The binder covers a patch on a GCN5-related N-acetyltransferase from Bacillota where the end of a helix runs into a loop, next to residues from two strands. The binder itself is a 64-residue miniprotein.

Target sequence: MNENYRIARLNIDSIKKYGALDLVWKIFEEFEAPDYPDEGIEEFRKFLDFETIKQKISRNEMFFWGCFSGDAIVGVIAARQPCHISLLFVNKEHHRRGIGRELFHTVTSFYAAAGIHQEITVHSSPYAVEVYHKLGFVDTDTEQLLNGIRFTPMKYILR

Starting binder: REPAEGFLKYAERQDKKGNASEEQKEVFREAVKVFEEAQKNGTDPKSKMFQLYVKYVEIAERNQ

Computed backbone of the complex, before any changes:
């Protein structure tokens, strides 16, 4: 991990305190939303509803980690049951510092220590496909369209 | 089977290194009971074992 960054698991209170969902929405809106139909944008907005996220976290159905520069959250990764990356977003001003890789490795360590999962899956946005390939993901199907969202299904083998 | 044992091995290593609090040791003992009961009854312990693993990790996170 690059100097002056730290990664921590987020709970409901820290998600709210540090504006983790607002960071995700801001990055999505600026860089990804312009290439999505309104249906896809609305589906992602619904996905980021705080009360929905709160319930999933309380039921251990979803887990969040944040990367921090000082007191500012600059990256977020989330995974959902059974072992699927739901989102991975890093502030553009902090790109190419290994933050995405370290966030992902935190998730792999979490699931590897649990000892019940053999692989991690993701539905990669078109813009993230190369990033996931460099992390060691391989495609499991061609690009799909569901509810206005384009994605490529991919997997990573847990060691 | 083997996946369910993964958390047990992880927790055992933490305990041997002196990294486990008393609260984490209680979670580990419960996980052992869950695994043993599942083997006796021929049931799948994975869901319960995962919940105990999450609890185990959350205890560590609170102490940081």
């Amino acid at each position: 991990m690059n100097e002056n960054y730290r990664i921590a698991r987020l709970n409901i209170d820290s998600i709210k305190k540090y504006g983790a969902l607002d960071l995700v929405w801001k990055i999505f809106e600026e860089f990804e939303a312009p290439d999505y139909p309104d249906e896809g944008i609305e589906e992602f907005r619904k996905f980021l509803d705080f009360e929905t996220i709160k319930q999933k976290i309380s039921r251990n159905e979803m887990f969040f980690w944040g990367c921090f520069s000082g007191d500012a959250i600059v990256g977020v990764i989330a995974a959902r049951q059974p072992c699927h990356i739901s989102l991975l977003f890093v502030n553009k001003e902090h790109h190419r510092r290994g933050i995405g890789r370290e966030l992902f490795h935190t998730v792999t360590s979490f699931y590897a220590a649990a000892g019940i999962h053999q692989e991690i899956t993701v539905h990669s946005s078109p813009y993230a496909v190369e990033v996931y390939h460099k992390l060691g993901f391989v495609d499991t199907d061609t690009e799909q369209l569901l509810n206005g969202i384009r994605f490529t299904p991919m997997k990573y083998i847990l060691r | 089977r083997e996946p369910a044992e993964g958390f047990l091995k992880y927790a055992e290593r933490q305990d041997k290194k002196g990294n486990a609090s008393e609260e984490q040791k209680e979670v580990f003992r419960e996980a052992v009971k869950v695994f043993e009961e599942a083997q006796k009854n021929g049931t799948d312990p994975k869901s319960k074992m995962f919940q105990l693993y999450v609890k185990y990790v959350e205890i560590a996170e609170r102490n940081q």

The target's helix supplies Phe110, Tyr111, Ala113 and Ala114, followed by Gly115, Ile116 and His117 in the loop. Phe63 and Gln81 lie nearby, with Asn60 and Arg9 completing the patch. The binder meets this surface mainly with its third helix, and also with its first.

All structures and binding effects described here come from computation, not from measurement. Each variant is built from and compared with the reference, the best design so far. Swaps are always in the binder.

## Variant 1: positions 4 and 53

Ala4Gly changes a loop residue that grazes the target's Gly115 and Ile116. Tyr53Phe changes a third-helix residue that rests against Phe110, Ala113 and Ala114 and hydrogen-bonds to the Phe110 backbone.

The variant is predicted to bind more tightly and becomes the reference. Gly4 still grazes the loop, and Phe53 keeps all three packing partners. The hydroxyl's hydrogen bond is gone, as is a backbone bond from binder Phe7 to Ala114. A purely nonpolar ring may suit this surface, but the two swaps cannot be credited separately.

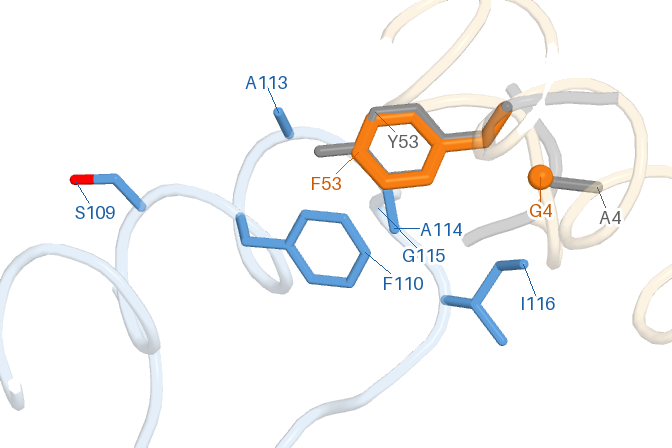
Tyr53Phe and Ala4Gly near target Phe110 and Ala113 to Ile116, with old side chains gray, new ones orange and target residues blue. The close-ups each come from a single predicted structure, whose polar contacts are dashed; the description keeps to bonds found in a majority of the models.

## Variant 2: position 53

Phe53His replaces the ring lying against the target's Phe110, Ala113 and Ala114.

By the model, this variant is far less likely to bind. It has no reliable placement on the target, so its contacts cannot be read. Histidine is smaller and more polar, and probably covers this hydrophobic spot poorly.

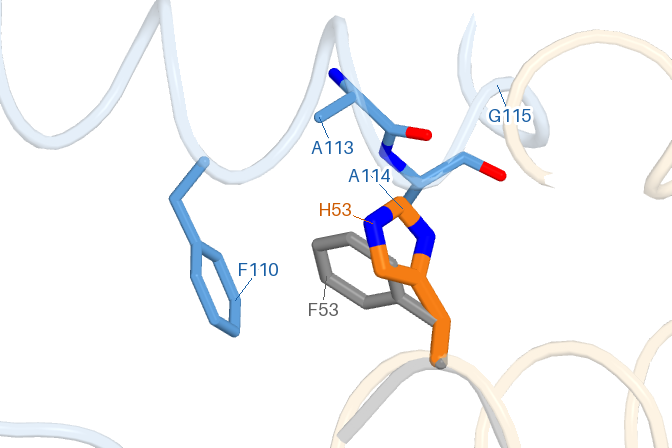
Phe53His laid onto the earlier design's pose, beside target Phe110, Ala113 and Ala114.

## Variant 3: position 10

Tyr10Trp enlarges a first-helix residue that leans on the target's Ala113.

Predicted binding is essentially unchanged, and the reference stays. Trp10 leans on the same alanine, while binder Gln51 gains packing with Asn60. A lone methyl group presumably offers a larger ring little extra to cover.

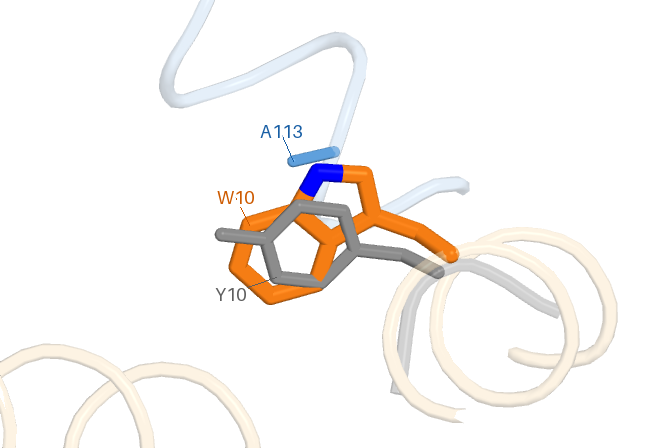
Tyr10Trp beside target Ala113.

## Variant 4: positions 46, 50 and 58

Lys46Ile, Phe50Ile and Glu58Arg all fall in the third helix. Lys46 lies against the target's Ile116, and Glu58 forms a salt bridge with Arg9. Phe50 sits in a pocket lined by Phe63, Gln81, Phe110, Tyr111, Ala114, Ile116 and His117.

The variant is much less likely to bind, by the model, and no dependable complex emerges. Isoleucine may underfill the pocket, and Arg58 would bring a positive charge toward Arg9, but no single swap can be blamed.

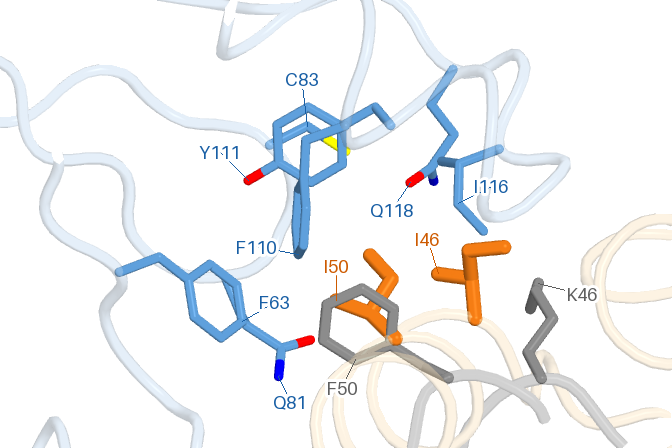
Phe50Ile and Lys46Ile among target Phe63, Gln81, Phe110, Tyr111 and Ile116.

## Variant 5: position 46

Lys46Arg exchanges one long, positive side chain for another where the binder meets the target's Ile116.

Tighter binding is predicted, and the swap is carried forward. Arg46 has the same partner as the lysine, so the contacts alone do not explain the gain. Its flat guanidinium group may cover the isoleucine more fully.

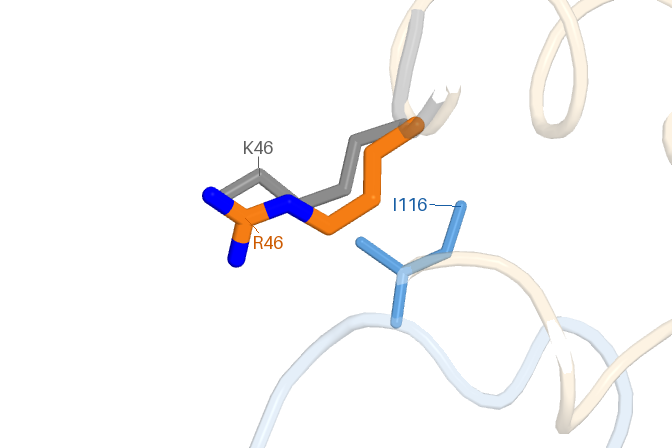
Lys46Arg beside target Ile116.

## Variant 6: position 53

Phe53His returns, now with Arg46 present. The phenylalanine still contacts the target's Phe110, Ala113 and Ala114.

This variant is predicted to bind far more weakly. His53 retains all three partners and hydrogen-bonds to the Phe110 backbone, and binder Val57 also reaches Phe110. More contacts need not mean a better interface: the cost of taking a polar ring out of water probably outweighs the new bond.

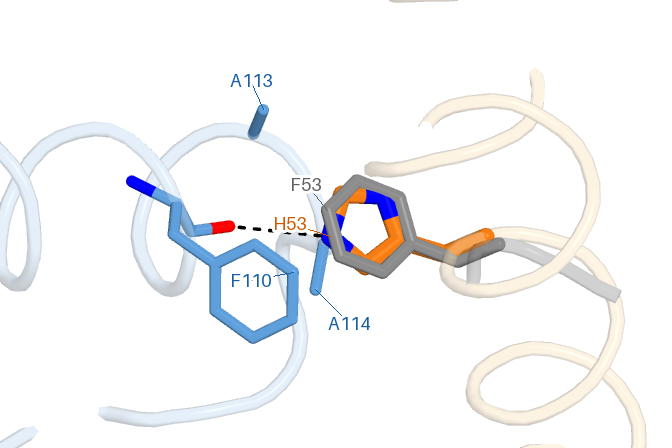
Phe53His against target Phe110, Ala113 and Ala114.

## Variant 7: positions 51 and 53

Gln51Leu removes an amide that hydrogen-bonds to the target's Asn60. Phe53Leu replaces the ring over Phe110, Ala113 and Ala114.

Binding becomes much less likely, by the model, and the binder's position is uncertain. Leucine cannot make the side-chain hydrogen bond at 51 and lacks a broad, flat face at 53. Either loss could matter.

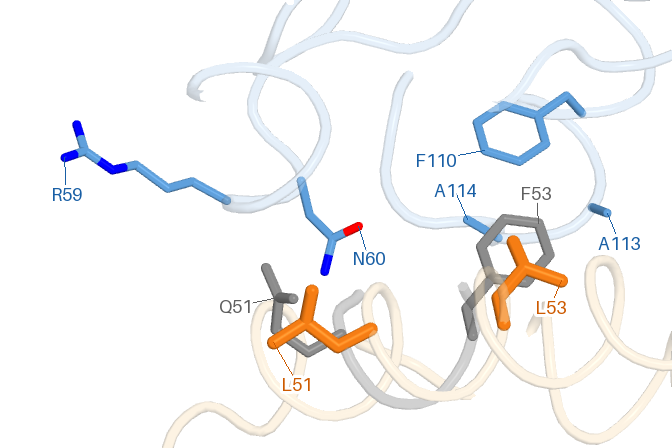
Phe53Leu and Gln51Leu near target Asn60, Phe110, Ala113 and Ala114.

## Variant 8: positions 50, 53 and 61

Phe50Ala shortens the residue in the pocket, and Phe53Tyr restores the starting residue beside the target's Phe110. Glu61Leu replaces a side chain that both lies along Arg9 and forms a salt bridge with it.

The model makes this combination far less likely to bind and cannot place it with confidence. Emptying the pocket and losing the charge pair are plausible causes. Tyr53 is a weaker suspect, since the starting design accommodates it.

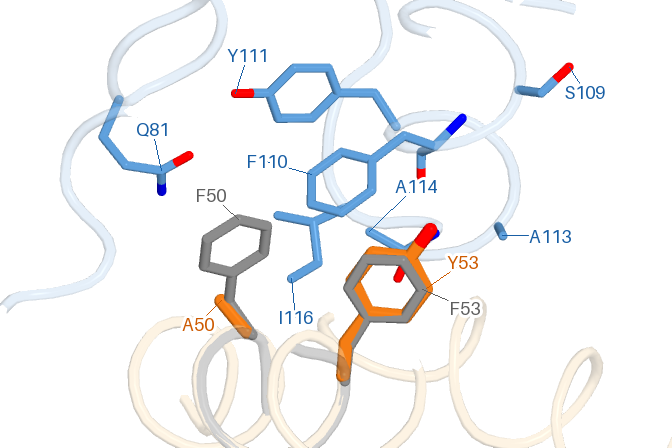
Phe50Ala and Phe53Tyr laid onto the earlier design's pose, near target Gln81, Phe110, Tyr111, Ala114 and Ile116.

## Variant 9: position 46

Arg46Gln puts a shorter, neutral side chain where arginine rests on the target's Ile116.

The prediction is weaker binding, so Arg46 stays. Gln46 only brushes Ile116, and binder Phe50 loses its contact with Phe110. Since both lysine and arginine reach the isoleucine well, length seems important, though charge may contribute too.

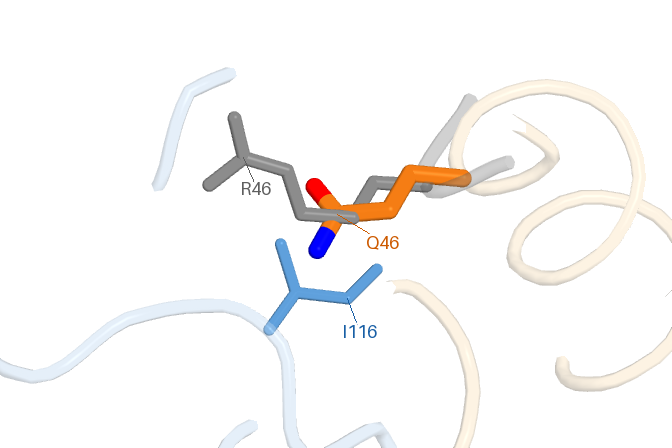
Arg46Gln beside target Ile116.

## Variant 10: position 50

Phe50Trp enlarges the ring held among the target's Phe63, Gln81, Phe110, Tyr111, Ala114 and Ile116.

Much weaker binding is predicted. Trp50 keeps those neighbors, touches His117 and hydrogen-bonds to the Asn60 backbone, so the contacts give no obvious reason. The double ring may fit the pocket only with strain.

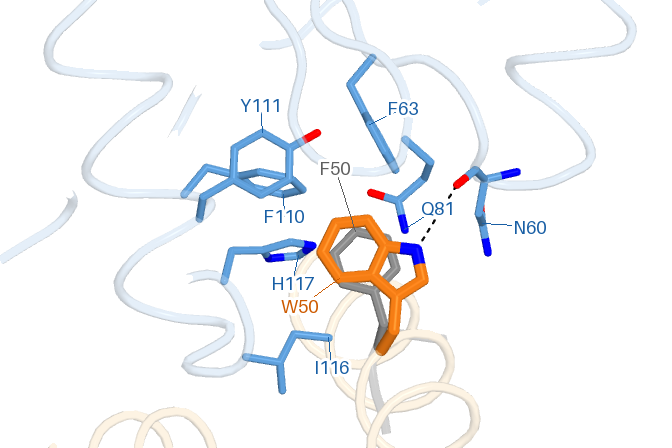
Phe50Trp among target Asn60, Phe63, Gln81, Phe110, Tyr111, Ile116 and His117.

## Variant 11: positions 2, 10 and 58

Glu2Arg changes a loop residue with no consistent target partner. Tyr10Gly removes the ring leaning on the target's Ala113, and Glu58Ser replaces one of the two glutamates paired with Arg9.

The variant is more likely to bind, by the model, and all three swaps enter the reference. Arg2 grazes Gly115, Gly10 has no lasting contact, and Ser58 hydrogen-bonds to Arg9. Binder Gly4 gains a backbone-to-backbone hydrogen bond with Gly115, while Phe7 gains one with Ala113 and settles against Ala114. Removing the tyrosine may let the binder's first residues approach more closely, although no swap is isolated here.

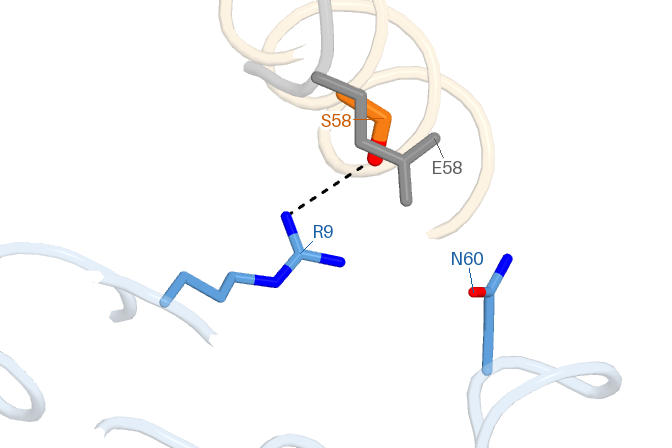
Glu58Ser near target Arg9 and Asn60.

## Variant 12: position 50

Phe50Tyr adds a hydroxyl to the ring in the pocket around the target's Phe63, Tyr111 and Ile116.

This one extra oxygen makes the design far less likely to bind, by the model, with no trustworthy bound arrangement. Taken with the tryptophan result, this suggests a pocket that tolerates little added bulk or polarity.

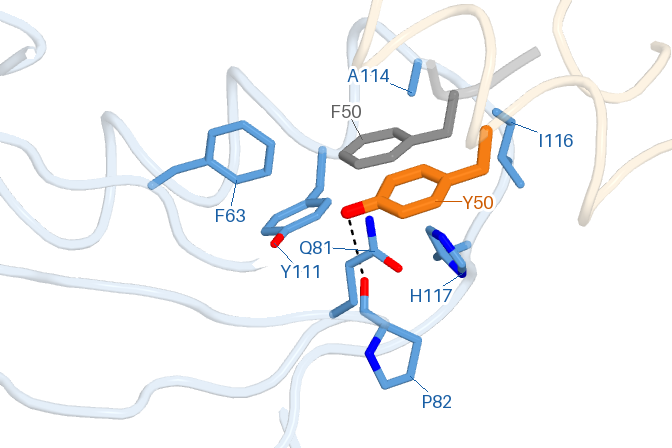
Phe50Tyr among target Phe63, Gln81, Tyr111, Ala114, Ile116 and His117.

## Variant 13: positions 49 and 53

Met49Val changes a third-helix residue in light contact with the target's Ile116. Phe53Leu again replaces the ring against Phe110, Ala113 and Ala114.

By the model, binding is much less likely, and the docking is unresolved. Both variants containing Leu53 fare badly, hinting that hydrophobicity alone is not enough there. Each carries a second swap, however, and β-branched valine may itself unsettle the helix.

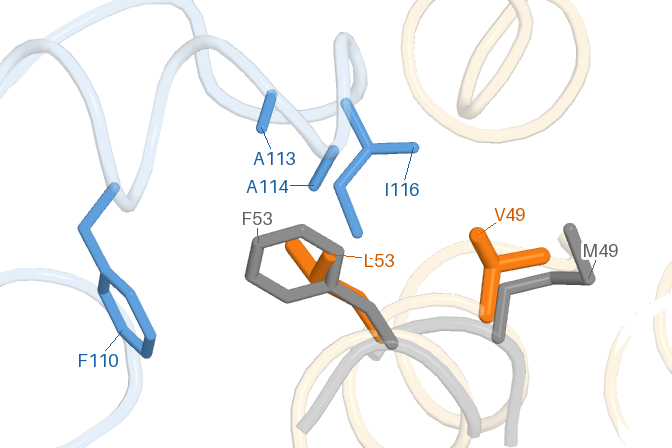
Phe53Leu and Met49Val near target Phe110, Ala113, Ala114 and Ile116.

## Variant 14: positions 2, 53 and 61

Arg2Gln alters the residue grazing the target's Gly115. Phe53Glu puts a charge in place of the ring over Phe110, Ala113 and Ala114, and Glu61Tyr replaces the salt-bridge partner of Arg9.

The variant is predicted to bind far more weakly. The binder also sits differently: Glu53 hydrogen-bonds to His117, Tyr61 lies against Ser109, Phe110 and Ala113, and Gln2 has no regular partner. One reading is that the hydrophobic spot rejects the carboxylate and takes the newly available ring instead.

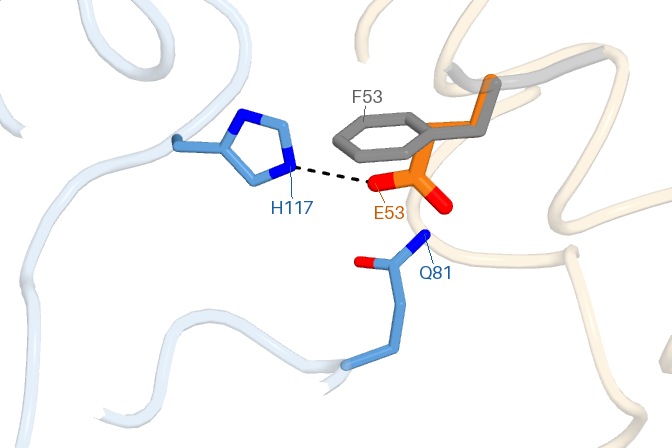
Phe53Glu near target Gln81 and His117, with the old binder laid onto the new pose.

## Variant 15: position 56

Tyr56Trp enlarges a third-helix residue that has no persistent contact with the target.

Predicted binding stays about level, and the swap is not kept. Trp56 likewise finds no partner, which probably explains the indifference. Binder Phe7 loses its backbone bond to Ala113 without an evident penalty.

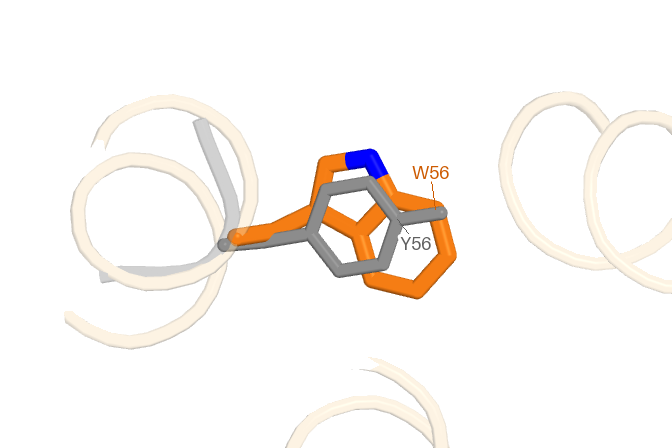
Tyr56Trp, with no target residue close enough to be drawn.

## Variant 16: position 6

Gly6Thr adds a side chain to a first-helix position that only skims the target's Ala113.

The variant is predicted to bind more tightly and becomes the reference. Thr6 now presses against Ala113, probably filling space that glycine leaves open.

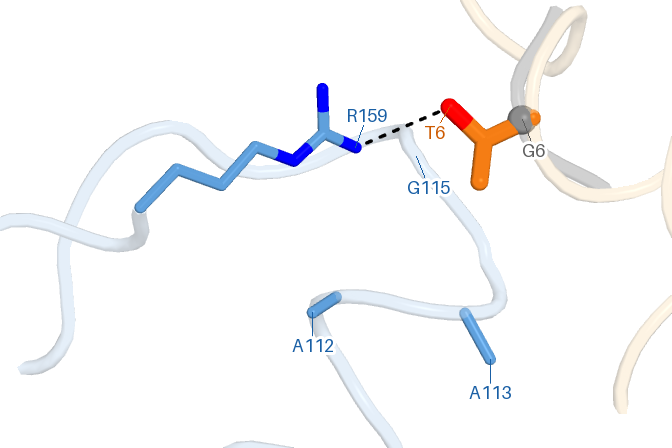
Gly6Thr near target Ala112, Ala113, Gly115 and Arg159.

## What this target wants from a binder

The best design overall is variant 16, which carries Glu2Arg, Ala4Gly, Gly6Thr, Tyr10Gly, Lys46Arg, Tyr53Phe and Glu58Ser. It is predicted to bind far more tightly than the start, and its interface is modelled with confidence.

Final binder: RRPGETFLKGAERQDKKGNASEEQKEVFREAVKVFEEAQKNGTDPRSKMFQLFVKYVSIAERNQ

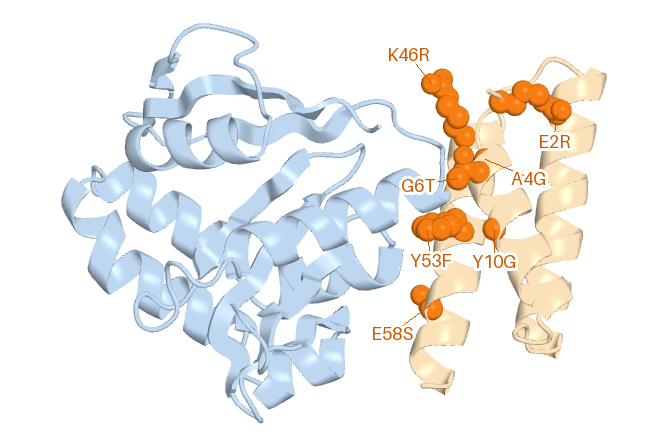
The final complex, with the target pale blue, the binder pale orange and side chains that differ from the start as orange spheres.

The predictions favor two phenylalanines at the center of the binder's interface. Phe50 fills the target's pocket, and Phe53 covers Phe110, Ala113 and Ala114. Beside them, Val54 contacts Phe63, and position 46 needs a long side chain over Ile116, with arginine the best of those tried.

Toward the target's Arg9, the favored design offers Glu61 for a salt bridge and Ser58 for a hydrogen bond, though neither is tested alone. At the end of the target's helix, the predictions favor a close approach, with backbone hydrogen bonds from binder Gly4 and Phe7 and a small side chain, threonine, at 6.

They argue against tryptophan or tyrosine at 50, histidine at 53 and glutamine at 46. Smaller residues at 50 and leucine or glutamate at 53 also look unfavorable, on the weaker evidence of combined swaps. Larger rings at 10 or 56 bring no predicted gain, and an added hydrogen bond at 50 or 53 does not appear to make up for a poorly suited ring.